# Fitting a minibinder to an arginine-rich face of a LysR regulator

A surface crowded with arginine and lysine is an awkward thing to bind. Carboxylates can pair with those side chains, but the partners are flexible and already well solvated, and any polar group that gets buried needs a replacement for the water it loses. This was the problem posed to a 94-residue minibinder by a LysR family transcriptional regulator from *Nocardia huaxiensis*.

Target sequence: MLDHLHEIEAFLTLAEELHFRRTSERLCLAQGRVSQTIRKLERRIGVPLFERSSRQAALTPTGRQLHADLAPAYQAVQQAIECPGRASPTSRSTTRHPSNTD

Starting binder: PSFEEELAAFLARQKESSTAGLRALGLSYDVDSFDFSEAEEIYRELYEEGDEEGIKELRRALGFDILDKVLELNPGVKVSEESERLFESYMDQV

All structures and outcomes here were computer predictions, with no experimental test behind them.

The target's site comprised helical residues R21, Q31, G32, R33, S35, Q36, R39, K40 and R43, strand residue R52, and loop residues A30, S54 and R55. The binder met it with helices 2, 3 and 4 and the loop after helix 2. Each candidate was built on the best design so far, the baseline, and compared with it. All mutations were in the binder.

## D51S+F64L

Candidate D51S+F64L had an unfavorable predicted effect on binding. In the loop, D51's salt bridge to target R39 became a serine hydrogen bond. On helix 3, F64 had rested against target R55, whereas leucine only grazed Q31. Binder D68 also lost its bridge to R55, and new contacts from helix 4 apparently did not compensate. The starting design stayed.

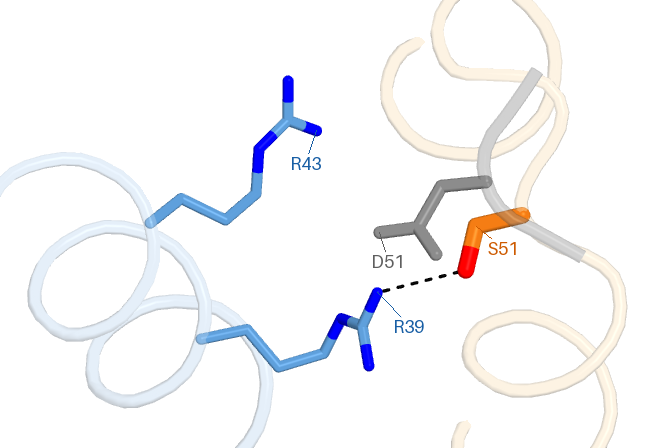
D51S beside target R39 and R43, with the old side chain gray, the new one orange and target residues blue. These views use one predicted model apiece and draw its polar contacts as dashes; only those that persist from model to model count as bonds in the text.

## E38M+D51N+E53K

In the E38M+D51N+E53K variant, predicted recognition of the target was far poorer. No reliable complex emerged, so only the old contacts offered clues. E38 on helix 2 had paired with target R33 and D51 with R39, while E53 on helix 3 had brushed R39. Removing these acids and adding a lysine plausibly undermined attraction to the basic surface.

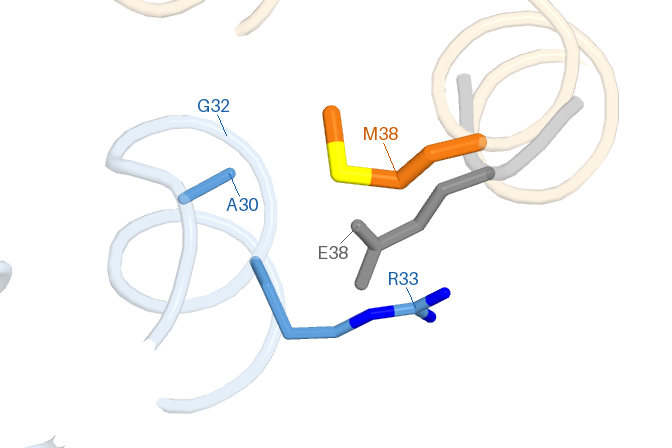
E38M with target A30, G32 and R33.

## E38K+E41M+E45S

With E38K+E41M+E45S made, the binder was predicted to bind far worse. Along helix 2, E38 and E41 had both bridged to target R33, and E45 had engaged Q36 and K40. The variant could not be placed with confidence, perhaps because this stretch had lost those acids and gained a positive charge near R33.

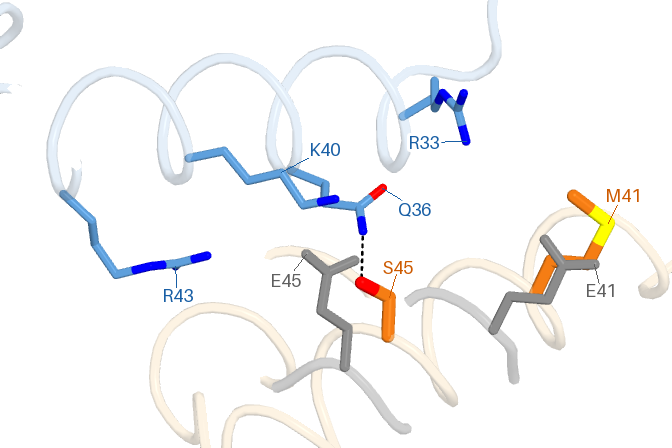
E45S and E41M with target R33, Q36, K40 and R43.

## E38D+F64W+D68M

Against the target, the modelled E38D+F64W+D68M form performed worse than the baseline. The shorter D38 still reached target R33, and W64 still lay against R55. On helix 3, M68 kept contact with target R21 but gave up aspartate's salt bridges to R21 and R55 and its hydrogen bond to Q31. That made D68M the likeliest culprit, though it was not tested alone.

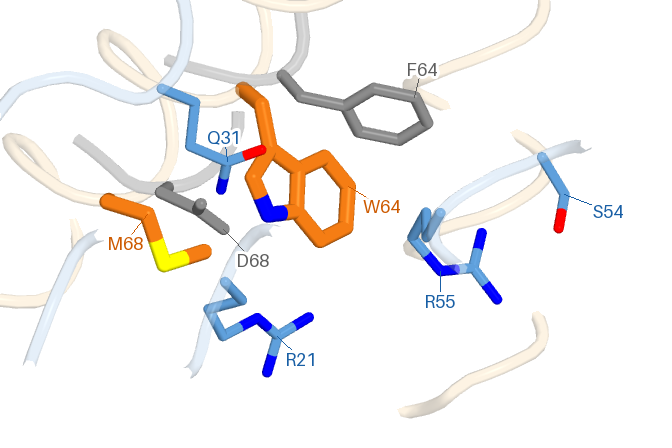
F64W and D68M with target R21, Q31, S54 and R55.

## F64W+D65E

For F64W+D65E, the predicted effect on binding was favorable. Tryptophan took over phenylalanine's place against target R55, offering a broader ring to the arginine. Its neighbor E65 no longer touched A30 but retained aspartate's hydrogen bonds to the backbone of target Q31 and G32. Binder L46 also came against Q36. Neither mutation could be credited separately, and both entered the baseline.

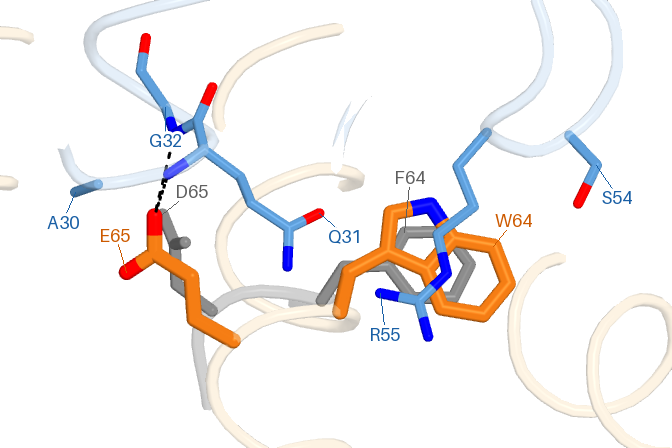
D65E and F64W with target A30, Q31, G32, S54 and R55.

## E41N+E65K

Modelled recognition was far poorer in the E41N+E65K variant, which had no dependable binding position. E41 had paired with target R33, and E65 had accepted hydrogen bonds from the Q31 and G32 backbone. Lysine cannot accept such bonds and would bring positive charge to a positive site, a plausible explanation even with E41N alongside.

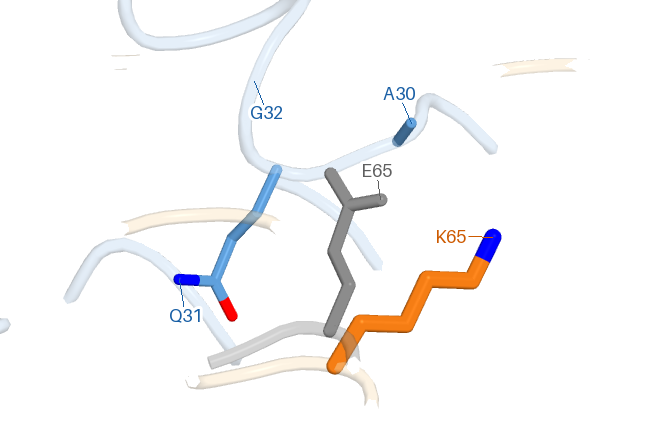
E65K with target A30, Q31 and G32.

## I42L+E45W+W64E

Once I42L+E45W+W64E was introduced, predicted binding became far worse. On helix 2, I42 had nestled against target G32, R33 and Q36, and E45 by now bridged to R33, while W64 covered R55. No trustworthy arrangement was found. With shape, charge and aromatic contact all altered together, the cause remained open.

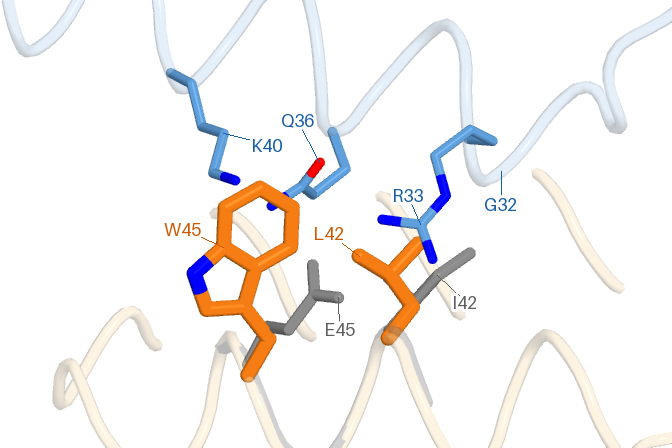
E45W and I42L, overlaid on the earlier design's pose, with target G32, R33, Q36 and K40.

## E41S+A61D

The E41S+A61D form was predicted to outperform the baseline. A61 on helix 3 had only skimmed target Q31 and G32. Aspartate settled against both, hydrogen-bonded to S35 and formed a salt bridge with R52, while binder E57 gave up its own bond to S35. S41 traded the bridge to target R33 for a hydrogen bond. Filling an underused position probably drove the gain, and both mutations were carried forward.

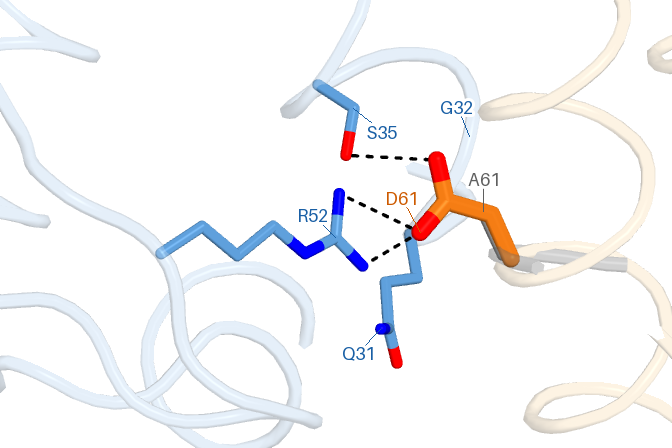
A61D with target Q31, G32, S35 and R52.

## I42A+E88P

Candidate I42A+E88P was strongly unfavorable for predicted binding. Alanine hardly reached target R33 and Q36, leaving the patch around G32 without isoleucine's cover. On helix 4, P88 lost a marginal contact with target S54, and proline may also have disturbed the helix. Binder E57 and D68 lost bridges to R52 and R21, respectively, so the changes extended beyond the mutated positions.

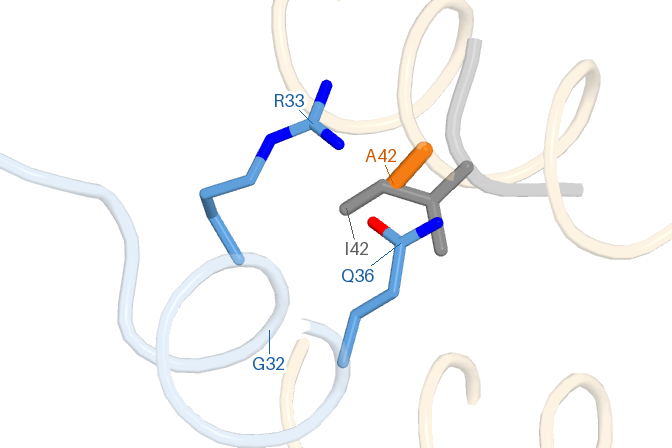
I42A with target G32, R33 and Q36.

## F3L+L46Y+D51E

In the F3L+L46Y+D51E variant, computed recognition was better. On helix 2, Y46 extended leucine's contact with target Q36 to include R39. E51 kept the bridges that D51 by then made to R39 and R43, and its longer chain also lay against R43. Binder E45 gained a hydrogen bond to Q36, while D68 lost its bridge to R21. Position 3, on helix 1, had no persistent target contact either way. The broader packing probably helped, and all three mutations joined the baseline.

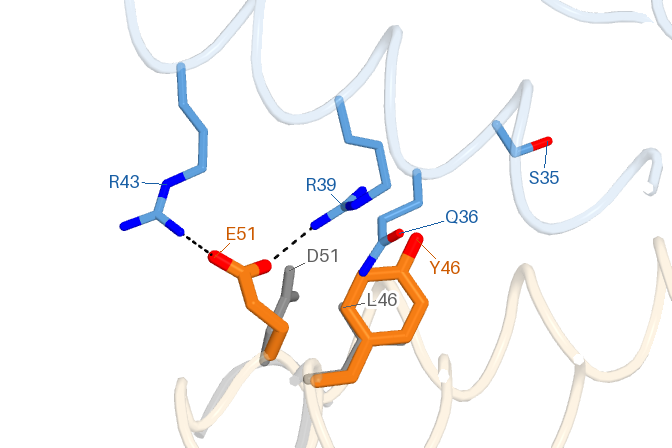
D51E and L46Y with target S35, Q36, R39 and R43.

## E45Y+E53D

With E45Y+E53D in place, the binder was expected to bind far worse, and no convincing complex formed. E53D preserved the charge at a position that scarcely met target R39. E45Y removed the carboxylate linking target R33 and Q36 and substituted a bulky ring, making it the stronger suspect.

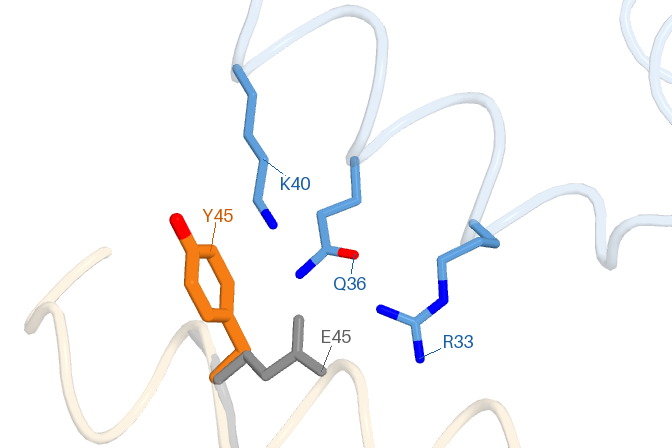
E45Y, overlaid on the earlier design's pose, with target R33, Q36 and K40.

## I42W+E51W

Against the target, the I42W+E51W form fell far below the baseline in the predictions. W42 touched target Q36 as well as G32 and R33, but binder S41 and E45 lost their polar contacts with R33, and E45 also let go of Q36. W51 spread over target R39, K40 and R43 without glutamate's salt bridges. Extra surface and new hydrogen bonds from binder Y46 and D61 to Q36 apparently could not repay those losses.

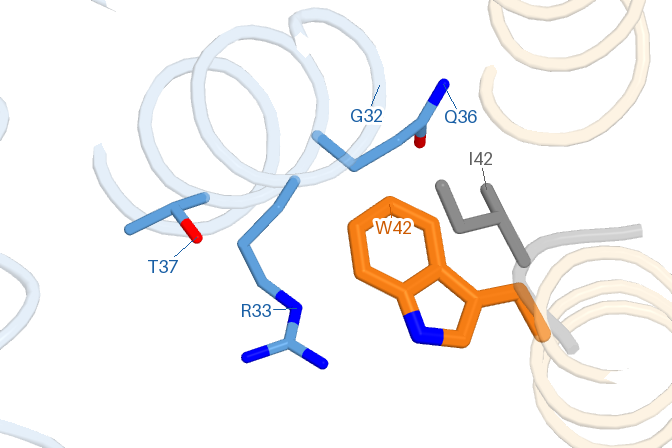
I42W with target G32, R33, Q36 and T37.

## I42M+Y46A

The computed effect of I42M+Y46A on binding was strongly unfavorable. M42 still covered target G32 and R33 and added contact with Q36, including a backbone hydrogen bond. A46, however, lost R39 and only brushed Q36, and binder E45's bond to Q36 disappeared. Losing the tyrosine looked costly, although the more flexible methionine may have contributed.

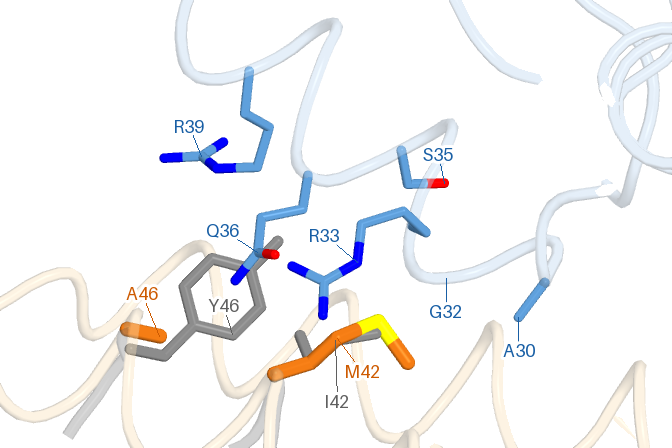
I42M and Y46A with target A30, G32, R33, S35, Q36 and R39.

## E51K+W64S

Predicted recognition of the target was far poorer for E51K+W64S. K51 still lay against target R43, but like charges now faced each other, and the bridges to R39 and R43 were gone. S64 touched target R55 and hydrogen-bonded to it and Q31, while binder E65 lost its hold on the G32 backbone. Repulsion and the missing ring likely outweighed serine's new bonds.

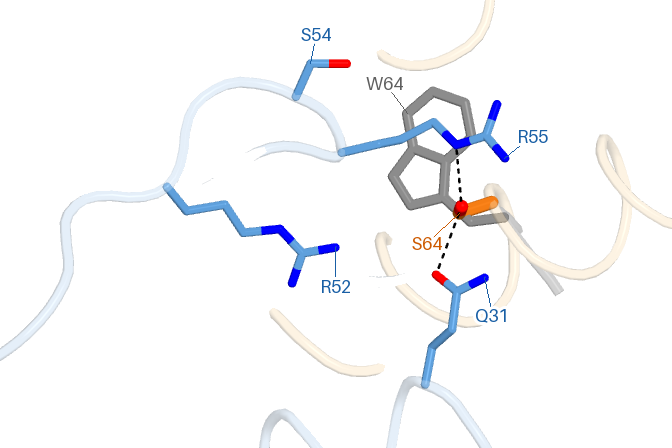
W64S with target Q31, R52, S54 and R55.

## E45F+Y46E

Given E45F+Y46E, the binder was predicted to bind worse. F45 lay against target Q36 and K40 in place of glutamate's bonds to R33 and Q36. E46 exchanged tyrosine's packing for a hydrogen bond to Q36 and a bridge to R39. This swap of acid and aromatic preserved net charge, suggesting that where each group sat mattered too.

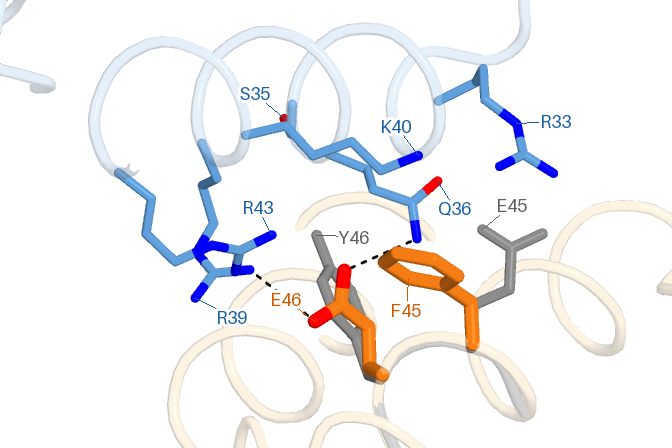
E45F and Y46E with target R33, S35, Q36, R39, K40 and R43.

## Y46L+E57W+E84W

In the modelling, the Y46L+E57W+E84W form performed far worse than the baseline. On helix 3, E57 had touched target S35 and bridged R39 and R52, whereas tryptophan merely leaned on R52. Binder D61 lost its R52 bridge too, and L46 no longer reached R39. On helix 4, W84 made fuller contact with target R55 and E81 gained a bridge to it, seemingly too little to offset the losses around R39 and R52.

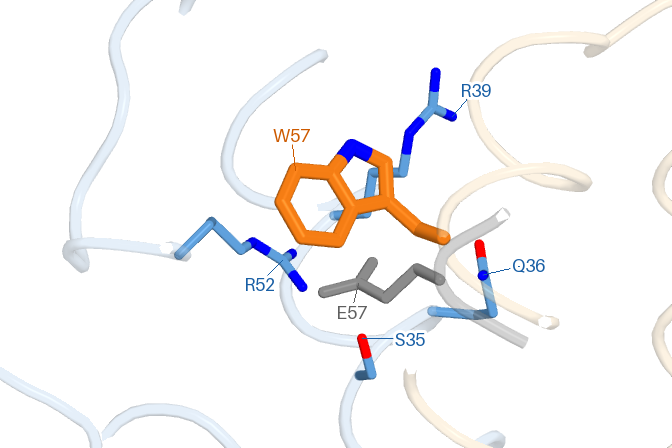
E57W with target S35, Q36, R39 and R52.

## I42V+D68V

Candidate I42V+D68V was unfavorable for predicted binding. The smaller V42 touched target R33 and Q36 but no longer G32. V68 stayed against target R21 while losing the hydrogen bond to Q31 and the bridge to R55, echoing D68M. Binder D61 gained a bond to Q31 but lost its bridge to R52. Either mutation could have been responsible, and the baseline stood.

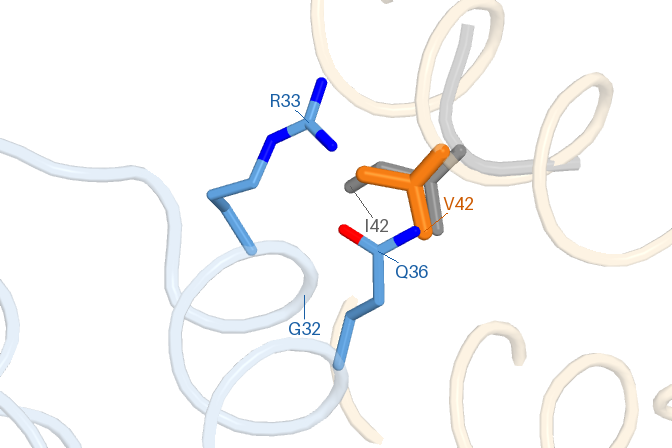
I42V with target G32, R33 and Q36.

## The resulting design

The best design carried F3L+E41S+L46Y+D51E+A61D+F64W+D65E. It was predicted to bind far better than the start, with a confidently modelled interface.

Final binder: PSLEEELAAFLARQKESSTAGLRALGLSYDVDSFDFSEAESIYREYYEEGEEEGIKELRRDLGWEILDKVLELNPGVKVSEESERLFESYMDQV

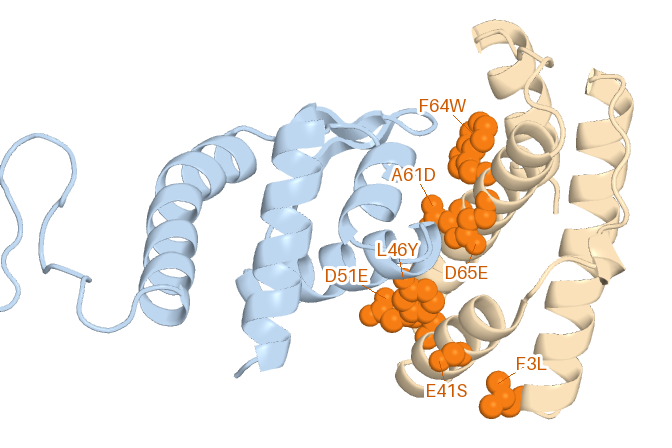
The whole final complex, with the target pale blue, the binder pale orange and side chains that differ from the start as orange spheres.

## What this target wants from a binder

The predictions favored well-placed carboxylates, although mutations always came in groups, so each preference is an inference. On the binder's helix 2 and the following loop, E38 and E45 paired with target R33, E49 with R43, and E51 with R39 and R43. Serine sufficed at position 41. On helix 3, E57 bridged target R39 and R52, D61 engaged S35 and R52, E65 held the Q31 and G32 backbone, and D68 linked Q31 and R55.

Between those acids, the models favored fitted packing from the binder: isoleucine at 42 over target G32 and R33, tyrosine at 46 across Q36 and R39, and tryptophan at 64 against R55. Every candidate that replaced I42 did less well, whether the new side chain was smaller, larger or just differently shaped.

The predictions argued against lysine at binder positions 38, 51 and 65, aromatics in place of the acids at 45, 51 and 57, nonpolar side chains at 68, and small ones at 46 or 64. Added contact surface looked most useful when the surrounding polar network stayed largely intact.